Student: A loop tryptophan flanked by aspartates stands out at this site on the DUF2442 domain-containing protein from Bacteroidota. The target sequence is: MGENTRAKDKGEKRKNHQKNVNLQVVTAKWIEGYKIQIGFNDVSQQLVDFGPYLATHSHPYIDPYKELDQFKTFHIDRGNLVWGEDWDMIFPTWKLHRGYL

The starting antibody Fv is: VH: QVQLVQSGAEVKKPGSSVKVSCKASGYTITSYSINWVRQAPGQGLEWMGRVRFDYGITDYAEKFKKRVTITADKSTSTAYMELSSLRSEDTAVYYCARFVKRESDGDYWGQGTLVTVSS VL: EIVLTQSPDFQSVTPKEKVTITCSANSAVDFIYWYQQKPDQSPKLWVHGTSNLESGVPSRFSGSGSGTDFTLTINSLEAEDAATYYCHHAFSSPFTFGGGTKVEIK

A model of the two together, with the target as the first chain:
């Protein structure tokens, strides 16, 4: 089907371009433990569990955020979910968007 | 305004150590890391590590981890990079820098410190 | 670890011609930075957030890209633009630089 092939190629290129160029975190709400409900500019949402990452990584910049009170200090810095003003801990937005690190 | 001022050039023998200082001013120093970057003559930029002034938290590039010690003294607003067991390959300009993140009027770099390692 | 690969390593370009420098990451990043460095000087931040020119950067420069592929373009090379350009990320440790692209006037 020529129409299907042509439409698929056009649609995939346009969708991928738009989605990949400007994906941003717009909302973030702590739920429980190390889980954050994250909303994106494409109107999607993900509940992301940071627990597995924190359990398997040890680094002086990351380790403070294993304490729950410190973990809950995340904020949105112009489309990125970050910990610390100097971005001590940060994750690529596409990983948050897929729902797991 | 933001300033990073480094110690002067040094000439060192192989096997010795060098300690370069970086005095920071003009911003809330406890909110940002100081990064150390080196550049051998004619070569590219190489990130060595970073330190925060609060609590002295450090982060090292694997290549340098066994030979570099990065420290910070909040009371003097000064960060230090010490590289031990120097080799001729460590001849380079060493920079301290505060990198920009999302939004900035620019990042800030020290003037560089030439360390020459010669026998 | 995010590795940035720049291409080309070196360009010799006729004045007023277009320069294109590419930076490829081994894993998607939200954005990158570009630095300009002239001999015996500290690197200068040139472009932040992939496409935002720093103050004083001439409008003949532009940055673009997303995901893993990023480009710095000089649409009409001037003599003062001869320098080495580095892409950079400060997204996750280790913070790395591309290998650099030296641009010369032919």
């Amino acid at each position: 089907m020529g129409e299907n092939t042509r439409a698929k190629d056009k649609g995939e290129k346009r969708k991928n371009h738009q989605k990949n160029v400007n994906l941003q975190v717009v909302t973030a709400k702590w739920i429980e433990g190390y889980k954050i409900q994250i909303g994106f500019n494409d109107v999607s949402q993900q509940l992301v569990d940071f627990g597995p990452y924190l359990a398997t990584h040890s680094h002086p910049y990351i380790d403070p955020y294993k304490e729950l009170d410190q973990f809950k200090t995340f904020h949105i810095d112009r489309g990125n979910l970050v910990w610390g003003e100097d971005w001590d801990m940060i994750f690529p937005t596409w990983k948050l968007h897929r729902g797991y690190l | 305004q933001v300033q990073l001022v480094q110690s002067g050039a040094e000439v060192k023998k192989p096997g010795s150590s060098v300690k370069v200082s970086c005095k920071a001013s003009g911003y809330t120093i406890t909110s940002y890391s100081i990064n150390w970057v080196r550049q051998a003559p004619g070569q590219g930029l190489e990130w060595m590590g970073r330190v925060r002034f609060d609590y002295g938290i450090t982060d090292y590039a694997e290549k340098f981890k066994k030979r570099v010690t990065i420290t910070a003294d909040k009371s003097t607003s000064t960060a230090y990079m010490e590289l031990s067991s120097l080799r001729s390959e460590d001849t380079a300009v060493y920079y301290c820098a505060r990198f920009v993140k999302r939004e900035s009027d620019g990042d800030y770099w020290g003037q560089g410190t030439l360390v020459t390692v010669s026998s | 670890e995010i590795v940035l690969t720049q291409s080309p390593d070196f360009q010799s370009v006729t004045p007023k011609e277009k320069v294109t420098i590419t930076c490829s990451a081994n894993s998607a990043v939200d954005f990158i930075y570009w630095y300009q460095q002239k001999p015996d000087q500290s690197p200068k931040l040139w472009v932040h957030g992939t496409s935002n020119l720093e103050s004083g950067v001439p409008s003949r420069f532009s940055g673009s890209g997303s995901g893993t592929d990023f480009t710095l373009t000089i649409n009409s090379l001037e003599a003062e633009d001869a320098a080495t350009y580095y892409c950079h990320h400060a997204f996750s440790s280790p913070f790395t630089f591309g290998g650099g692209t030296k641009v010369e006037i032919k």

How should I read its interface?

Tutor: That tryptophan is W87, beside the acidic E85, D86 and D88. Target residues carry no prefix, while H: and L: mark the antibody's heavy and light chains, each numbered sequentially. All structures and binding effects here are predictions and may be mistaken. Each variant is compared with the reference, the best design so far.

Student: What does H:S33R/H:D59K do?

Tutor: Predicted binding is greatly reduced. H:S33 hydrogen bonds to Y61 and D86, while H:D59 hydrogen bonds to H59 and lies against Y61. Long cations may fit these spots poorly, but the variant has no reliable pose to inspect.

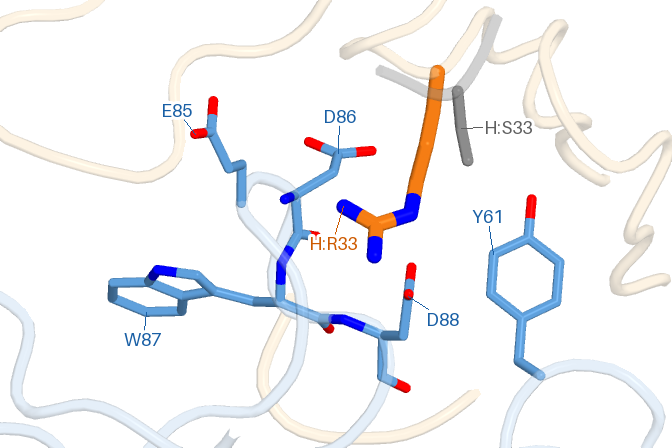
H:S33R on the reference pose near Y61 and D86, with the old side chain gray, the new one orange and target residues blue. Only one of the repeated predictions is pictured each time, with dashes for its possible hydrogen bonds; some don't hold up in repeat predictions, and the text doesn't count them.

Student: And H:R52K/H:K101E?

Tutor: A large predicted loss, with placement uncertain. H:R52 forms a salt bridge with D88 and contacts Y61, which lysine may not reproduce. H:K101 rests against D86 and W87, where glutamate would probably be repelled by the nearby acids.

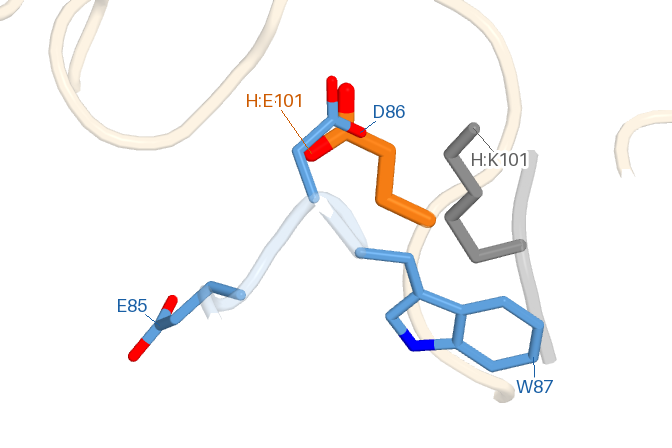
H:K101E on the reference pose near E85, D86 and W87.

Student: What about L:F31I/L:F91W?

Tutor: This is expected to be a much weaker binder. L:F31 packs against W87, and L:F91 against I90, F91 and P92. Both replacements remain hydrophobic, so shape may matter, though no dependable pose confirms it.

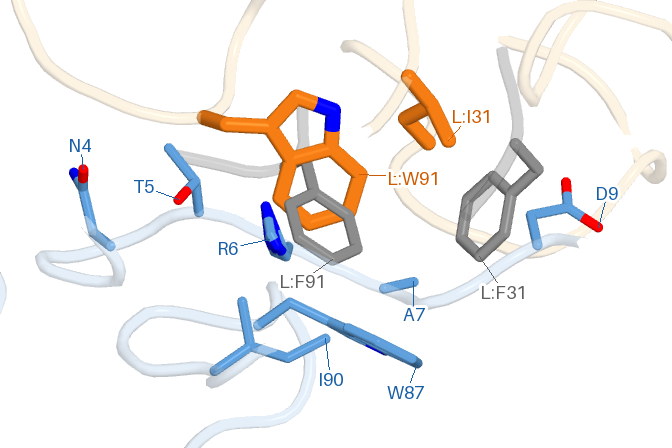
L:F31I/L:F91W with target residues including W87 and I90.

Student: How does L:D30A/L:F31K fare?

Tutor: It is predicted to destabilize the complex severely, leaving the geometry unresolved. Alanine cannot make the side-chain hydrogen bonds of L:D30 to N80 and T93, and lysine removes the ring beside W87. Either could be responsible.

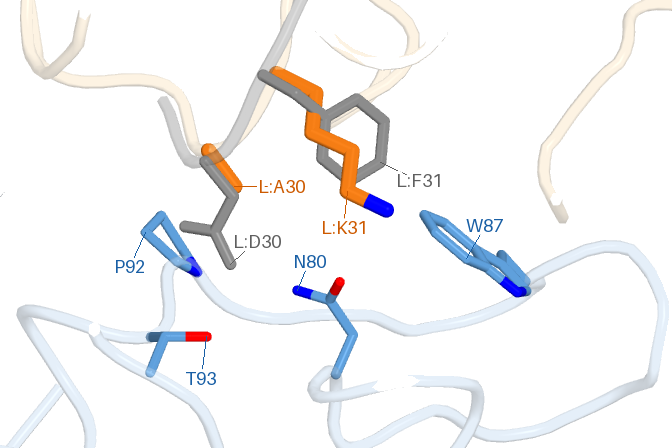
L:D30A/L:F31K on the reference pose near N80, W87 and T93.

Student: And H:I57G/L:D30S?

Tutor: Predicted binding falls sharply, and no convincing pose emerges. Glycine removes the side chain covering P60 and Y61 in CDR-H2. Serine is polar, but perhaps too short to replace aspartate at N80 and T93.

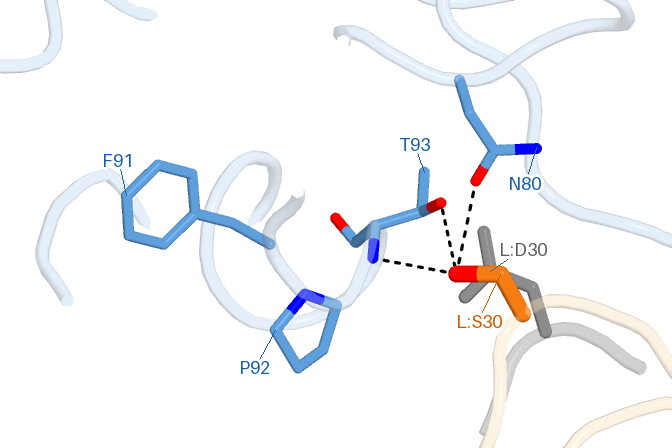
L:D30S near N80, P92 and T93.

Student: What happens with H:I57Q/L:D30R at the same positions?

Tutor: Another large predicted loss, without a trustworthy structure. Glutamine puts a polar group by the rings of P60 and Y61, while arginine replaces a compact hydrogen-bond acceptor with a long donor. Both plausibly mismatch their surroundings.

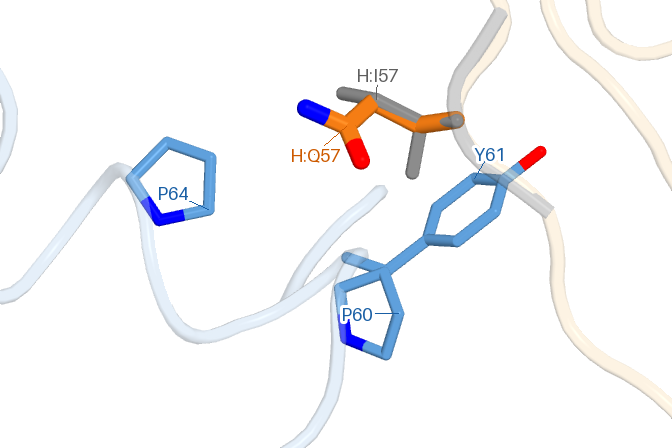
H:I57Q on the reference pose near P60 and Y61.

Student: What comes of H:S31D/H:R52Y?

Tutor: A far weaker binder is expected, its position unclear. H:S31 only grazes E85 and D86, so aspartate adds negative charge near acids. Tyrosine also gives up the salt bridge to D88.

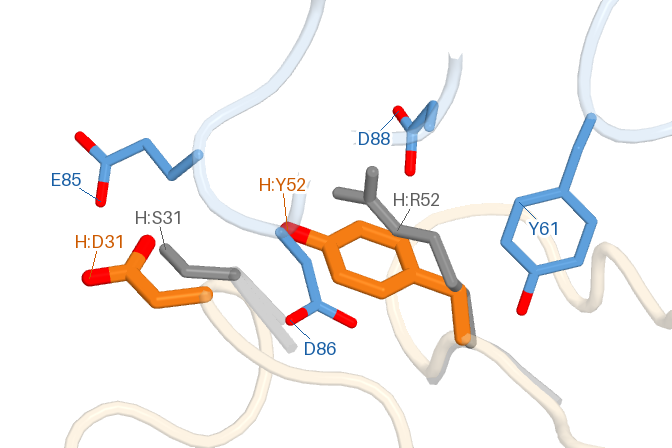
H:S31D/H:R52Y on the reference pose near Y61, E85, D86 and D88.

Student: And H:Y32H/H:D59W/L:D30W?

Tutor: Predicted binding is heavily reduced. Histidine changes the ring resting on D86, and bulky tryptophans replace the aspartates bonded to H59 and to N80 and T93. Crowding is possible, but no pose is firm enough to tell.

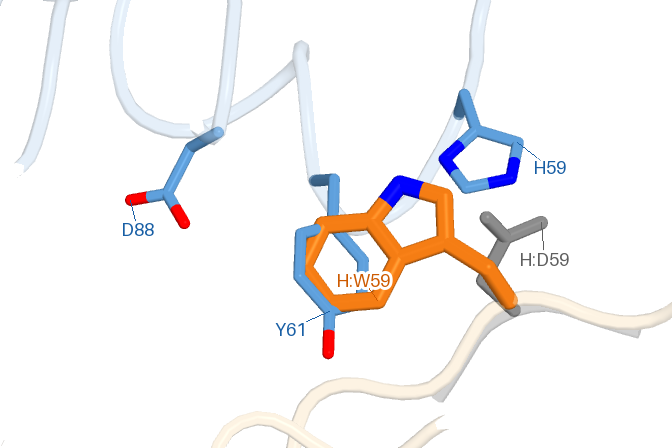
H:D59W on the reference pose near H59, Y61 and D88.

Student: What does H:S31K/L:A90W do?

Tutor: It gives a predicted gain and becomes the reference. H:K31 packs against E85, which serine only brushed. L:W90 reaches W87, where alanine had no lasting contact, and L:F91 now touches W87 too. Charge complementarity and extra hydrophobic contact could each contribute.

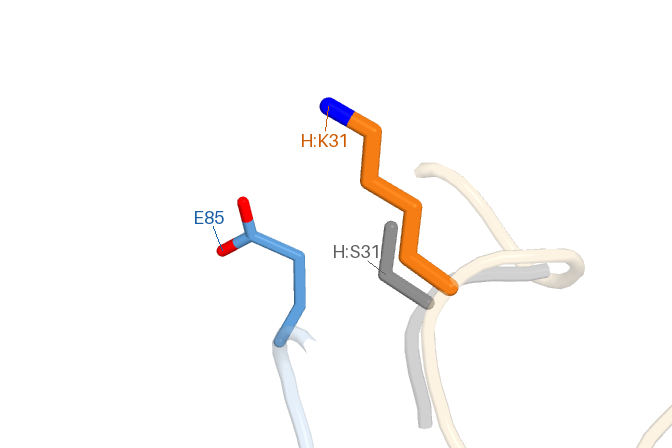
H:S31K beside E85.

Student: How about H:Y32N/H:S33N?

Tutor: Predicted binding is reduced. H:N32 trades packing on D86 for a hydrogen bond to E85, and H:N33 keeps the bonds to Y61 and D86 while reaching D88. However, the pose shifts. Despite new contacts, including a salt bridge from H:R98 to D86, H:K31 leaves E85, H:K101 loses its salt bridge to D86, and H:R102 its bond to the R78 backbone. Those losses may outweigh the additions.

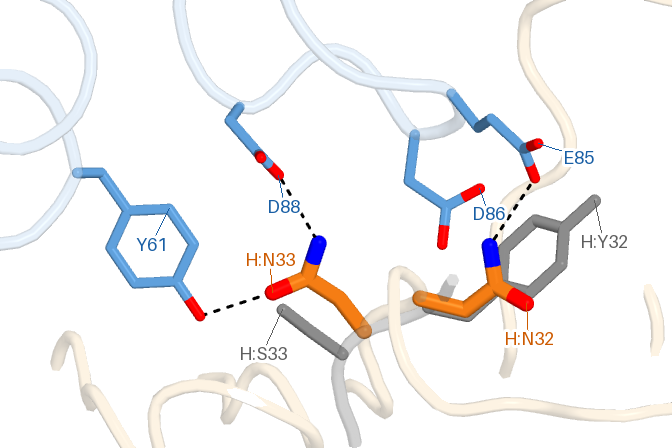
H:Y32N/H:S33N near Y61, E85, D86 and D88.

Student: And H:R102F/L:S27A?

Tutor: The pair is predicted to destabilize the complex greatly, with no settled pose. H:R102 lies against D77, R78 and W87, hydrogen bonding to N80 and the R78 backbone. Phenylalanine cannot supply those side-chain bonds, a likelier cause than changing L:S27, which just skims W94.

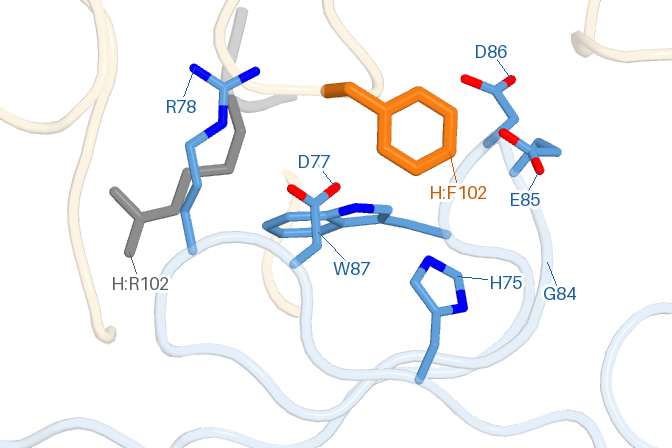
H:R102F on the reference pose near D77, R78 and W87.

Student: What about H:S33I/H:R50K/L:F31G?

Tutor: A large predicted loss, and the new contacts cannot be trusted. Isoleucine removes the hydroxyl beside Y61, lysine replaces the arginine packed against that same tyrosine, and glycine strips a ring from W87.

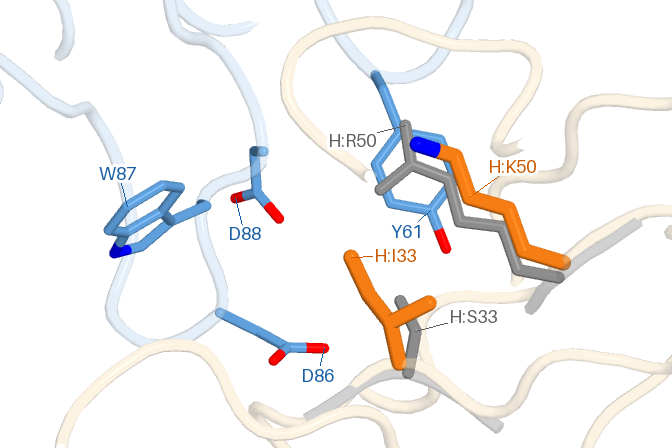
H:S33I/H:R50K on the reference pose near Y61, D86 and D88.

Student: How does H:R50G/H:F99G/H:K101Y come out?

Tutor: It is expected to bind much more weakly, with no clear pose. Glycines remove the packing of H:R50 on Y61 and the faint contact of H:F99 with D86, perhaps also loosening the loops. Tyrosine cannot keep the salt bridge from H:K101 to D86.

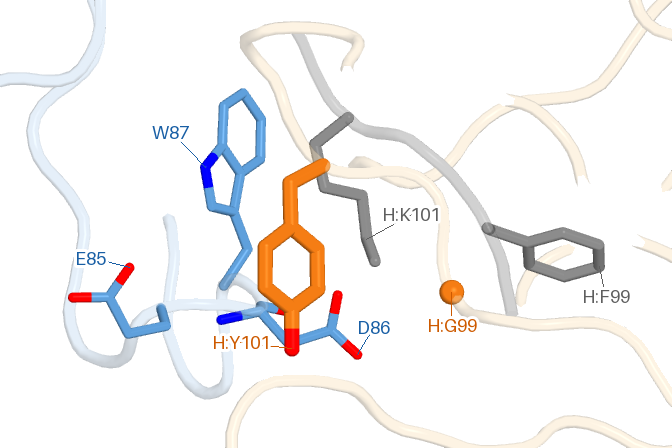
H:F99G/H:K101Y on the reference pose near E85, D86 and W87.

Student: And H:S33N/H:Y55K/L:W90I?

Tutor: Predicted binding is improved, making this the reference. H:N33 keeps the serine's bonds, adds another to D86 and packs against Y61, while the H:I57 backbone gains a bond to Y61. L:I90 still contacts W87, and H:55 makes no persistent contact before or after. Asparagine plausibly helps, although its earlier pairing with H:Y32N fared worse, so context seems to matter.

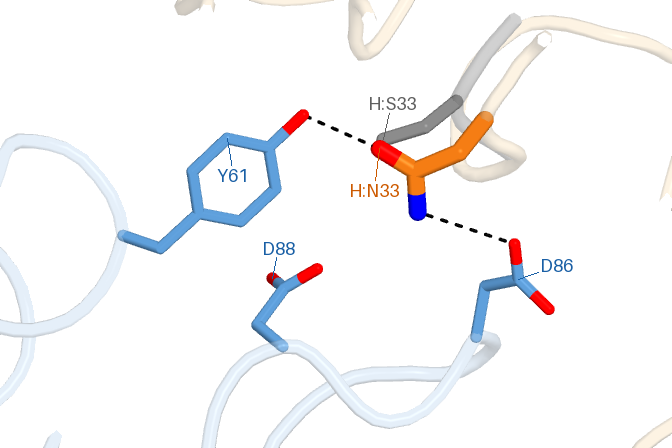
H:S33N near Y61, D86 and D88.

Student: What does H:K101W/H:R102K do?

Tutor: Predicted binding drops steeply. H:W101 still touches D86 and bonds to R78 through its backbone, but loses the lysine's salt bridge to D86 and contact with W87. H:K102 only brushes R78 and E85, giving up the arginine's salt bridge to D77. Keeping a positive charge there seems insufficient in this pair.

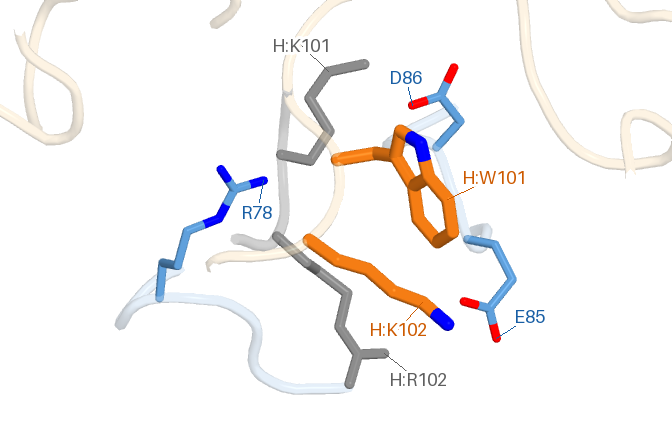
H:K101W/H:R102K near R78, E85 and D86, with the old binder laid onto the new pose.

Student: And H:I57L/H:F99G/H:K101P?

Tutor: This is expected to be a weaker binder. Leucine preserves the contacts with P60 and Y61, and H:99 still hardly meets D86. Proline loses the lysine's hold on D86 and W87, the pose moves, and H:R102 stops packing against D77. Disruption of CDR-H3 is the likely cost.

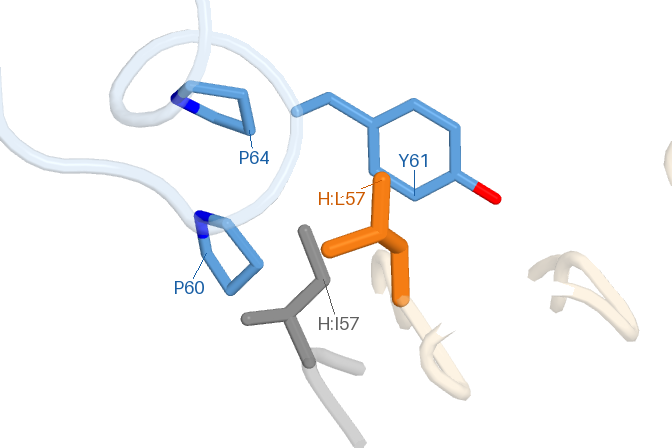
H:I57L near P60 and Y61.

Student: What about H:Y32K/L:A28I?

Tutor: It is predicted to stabilize the complex and becomes the reference. H:K32 keeps the tyrosine's packing on D86 and adds a salt bridge to E85. L:I28 retains the alanine's packing and backbone bond with W94, though L:D30 loses contact with P92. The salt bridge is an appealing explanation, but neither mutation is tested alone.

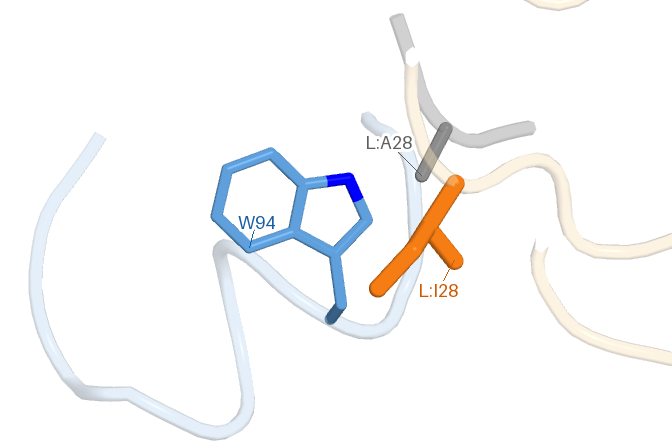
L:A28I beside W94.

Student: Which design is best overall?

Tutor: That one, carrying H:S31K/H:Y32K/H:S33N/H:Y55K/L:A28I/L:A90I. Its predicted binding is greatly improved over the start, and its interface is modelled with confidence. Its sequence is: VH: QVQLVQSGAEVKKPGSSVKVSCKASGYTITKKNINWVRQAPGQGLEWMGRVRFDKGITDYAEKFKKRVTITADKSTSTAYMELSSLRSEDTAVYYCARFVKRESDGDYWGQGTLVTVSS VL: EIVLTQSPDFQSVTPKEKVTITCSANSIVDFIYWYQQKPDQSPKLWVHGTSNLESGVPSRFSGSGSGTDFTLTINSLEAEDAATYYCHHIFSSPFTFGGGTKVEIK

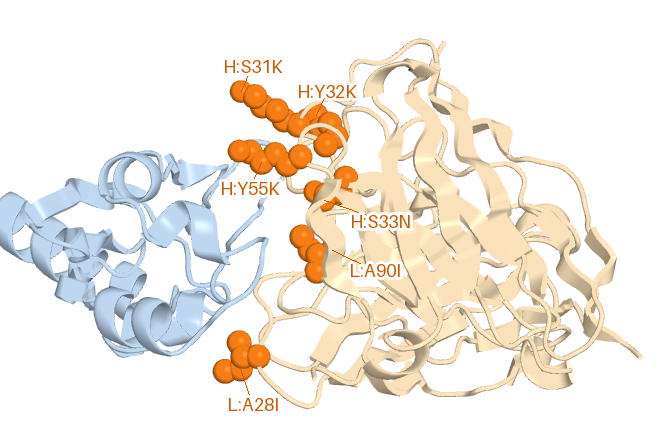
The final complex, with the target pale blue, the binder pale orange and side chains that differ from the start as orange spheres.

Student: So what does this target want from a binder?

Tutor: The predictions favor positive side chains along its acidic loop: lysines at H:31 and H:32 by E85, H:K101 at D86 and H:R52 at D88. Around Y61 they favor polar H:N33, packing from H:R50 and aliphatic H:I57, and H:D59 bonded to H59. H:R102 and H:E103 engage D77 and R78. On the light chain, hydrophobic L:F31, L:I90 and L:F91 surround W87, L:I28 meets W94, and L:D30 bonds to N80 and T93.

Since every variant combines mutations, these preferences are inferences. The predictions argue against adding acids near E85 through D88, removing the packing on Y61 or W87, and replacing L:D30 or the arginines and lysine at H:52, H:101 and H:102, even with a similar residue.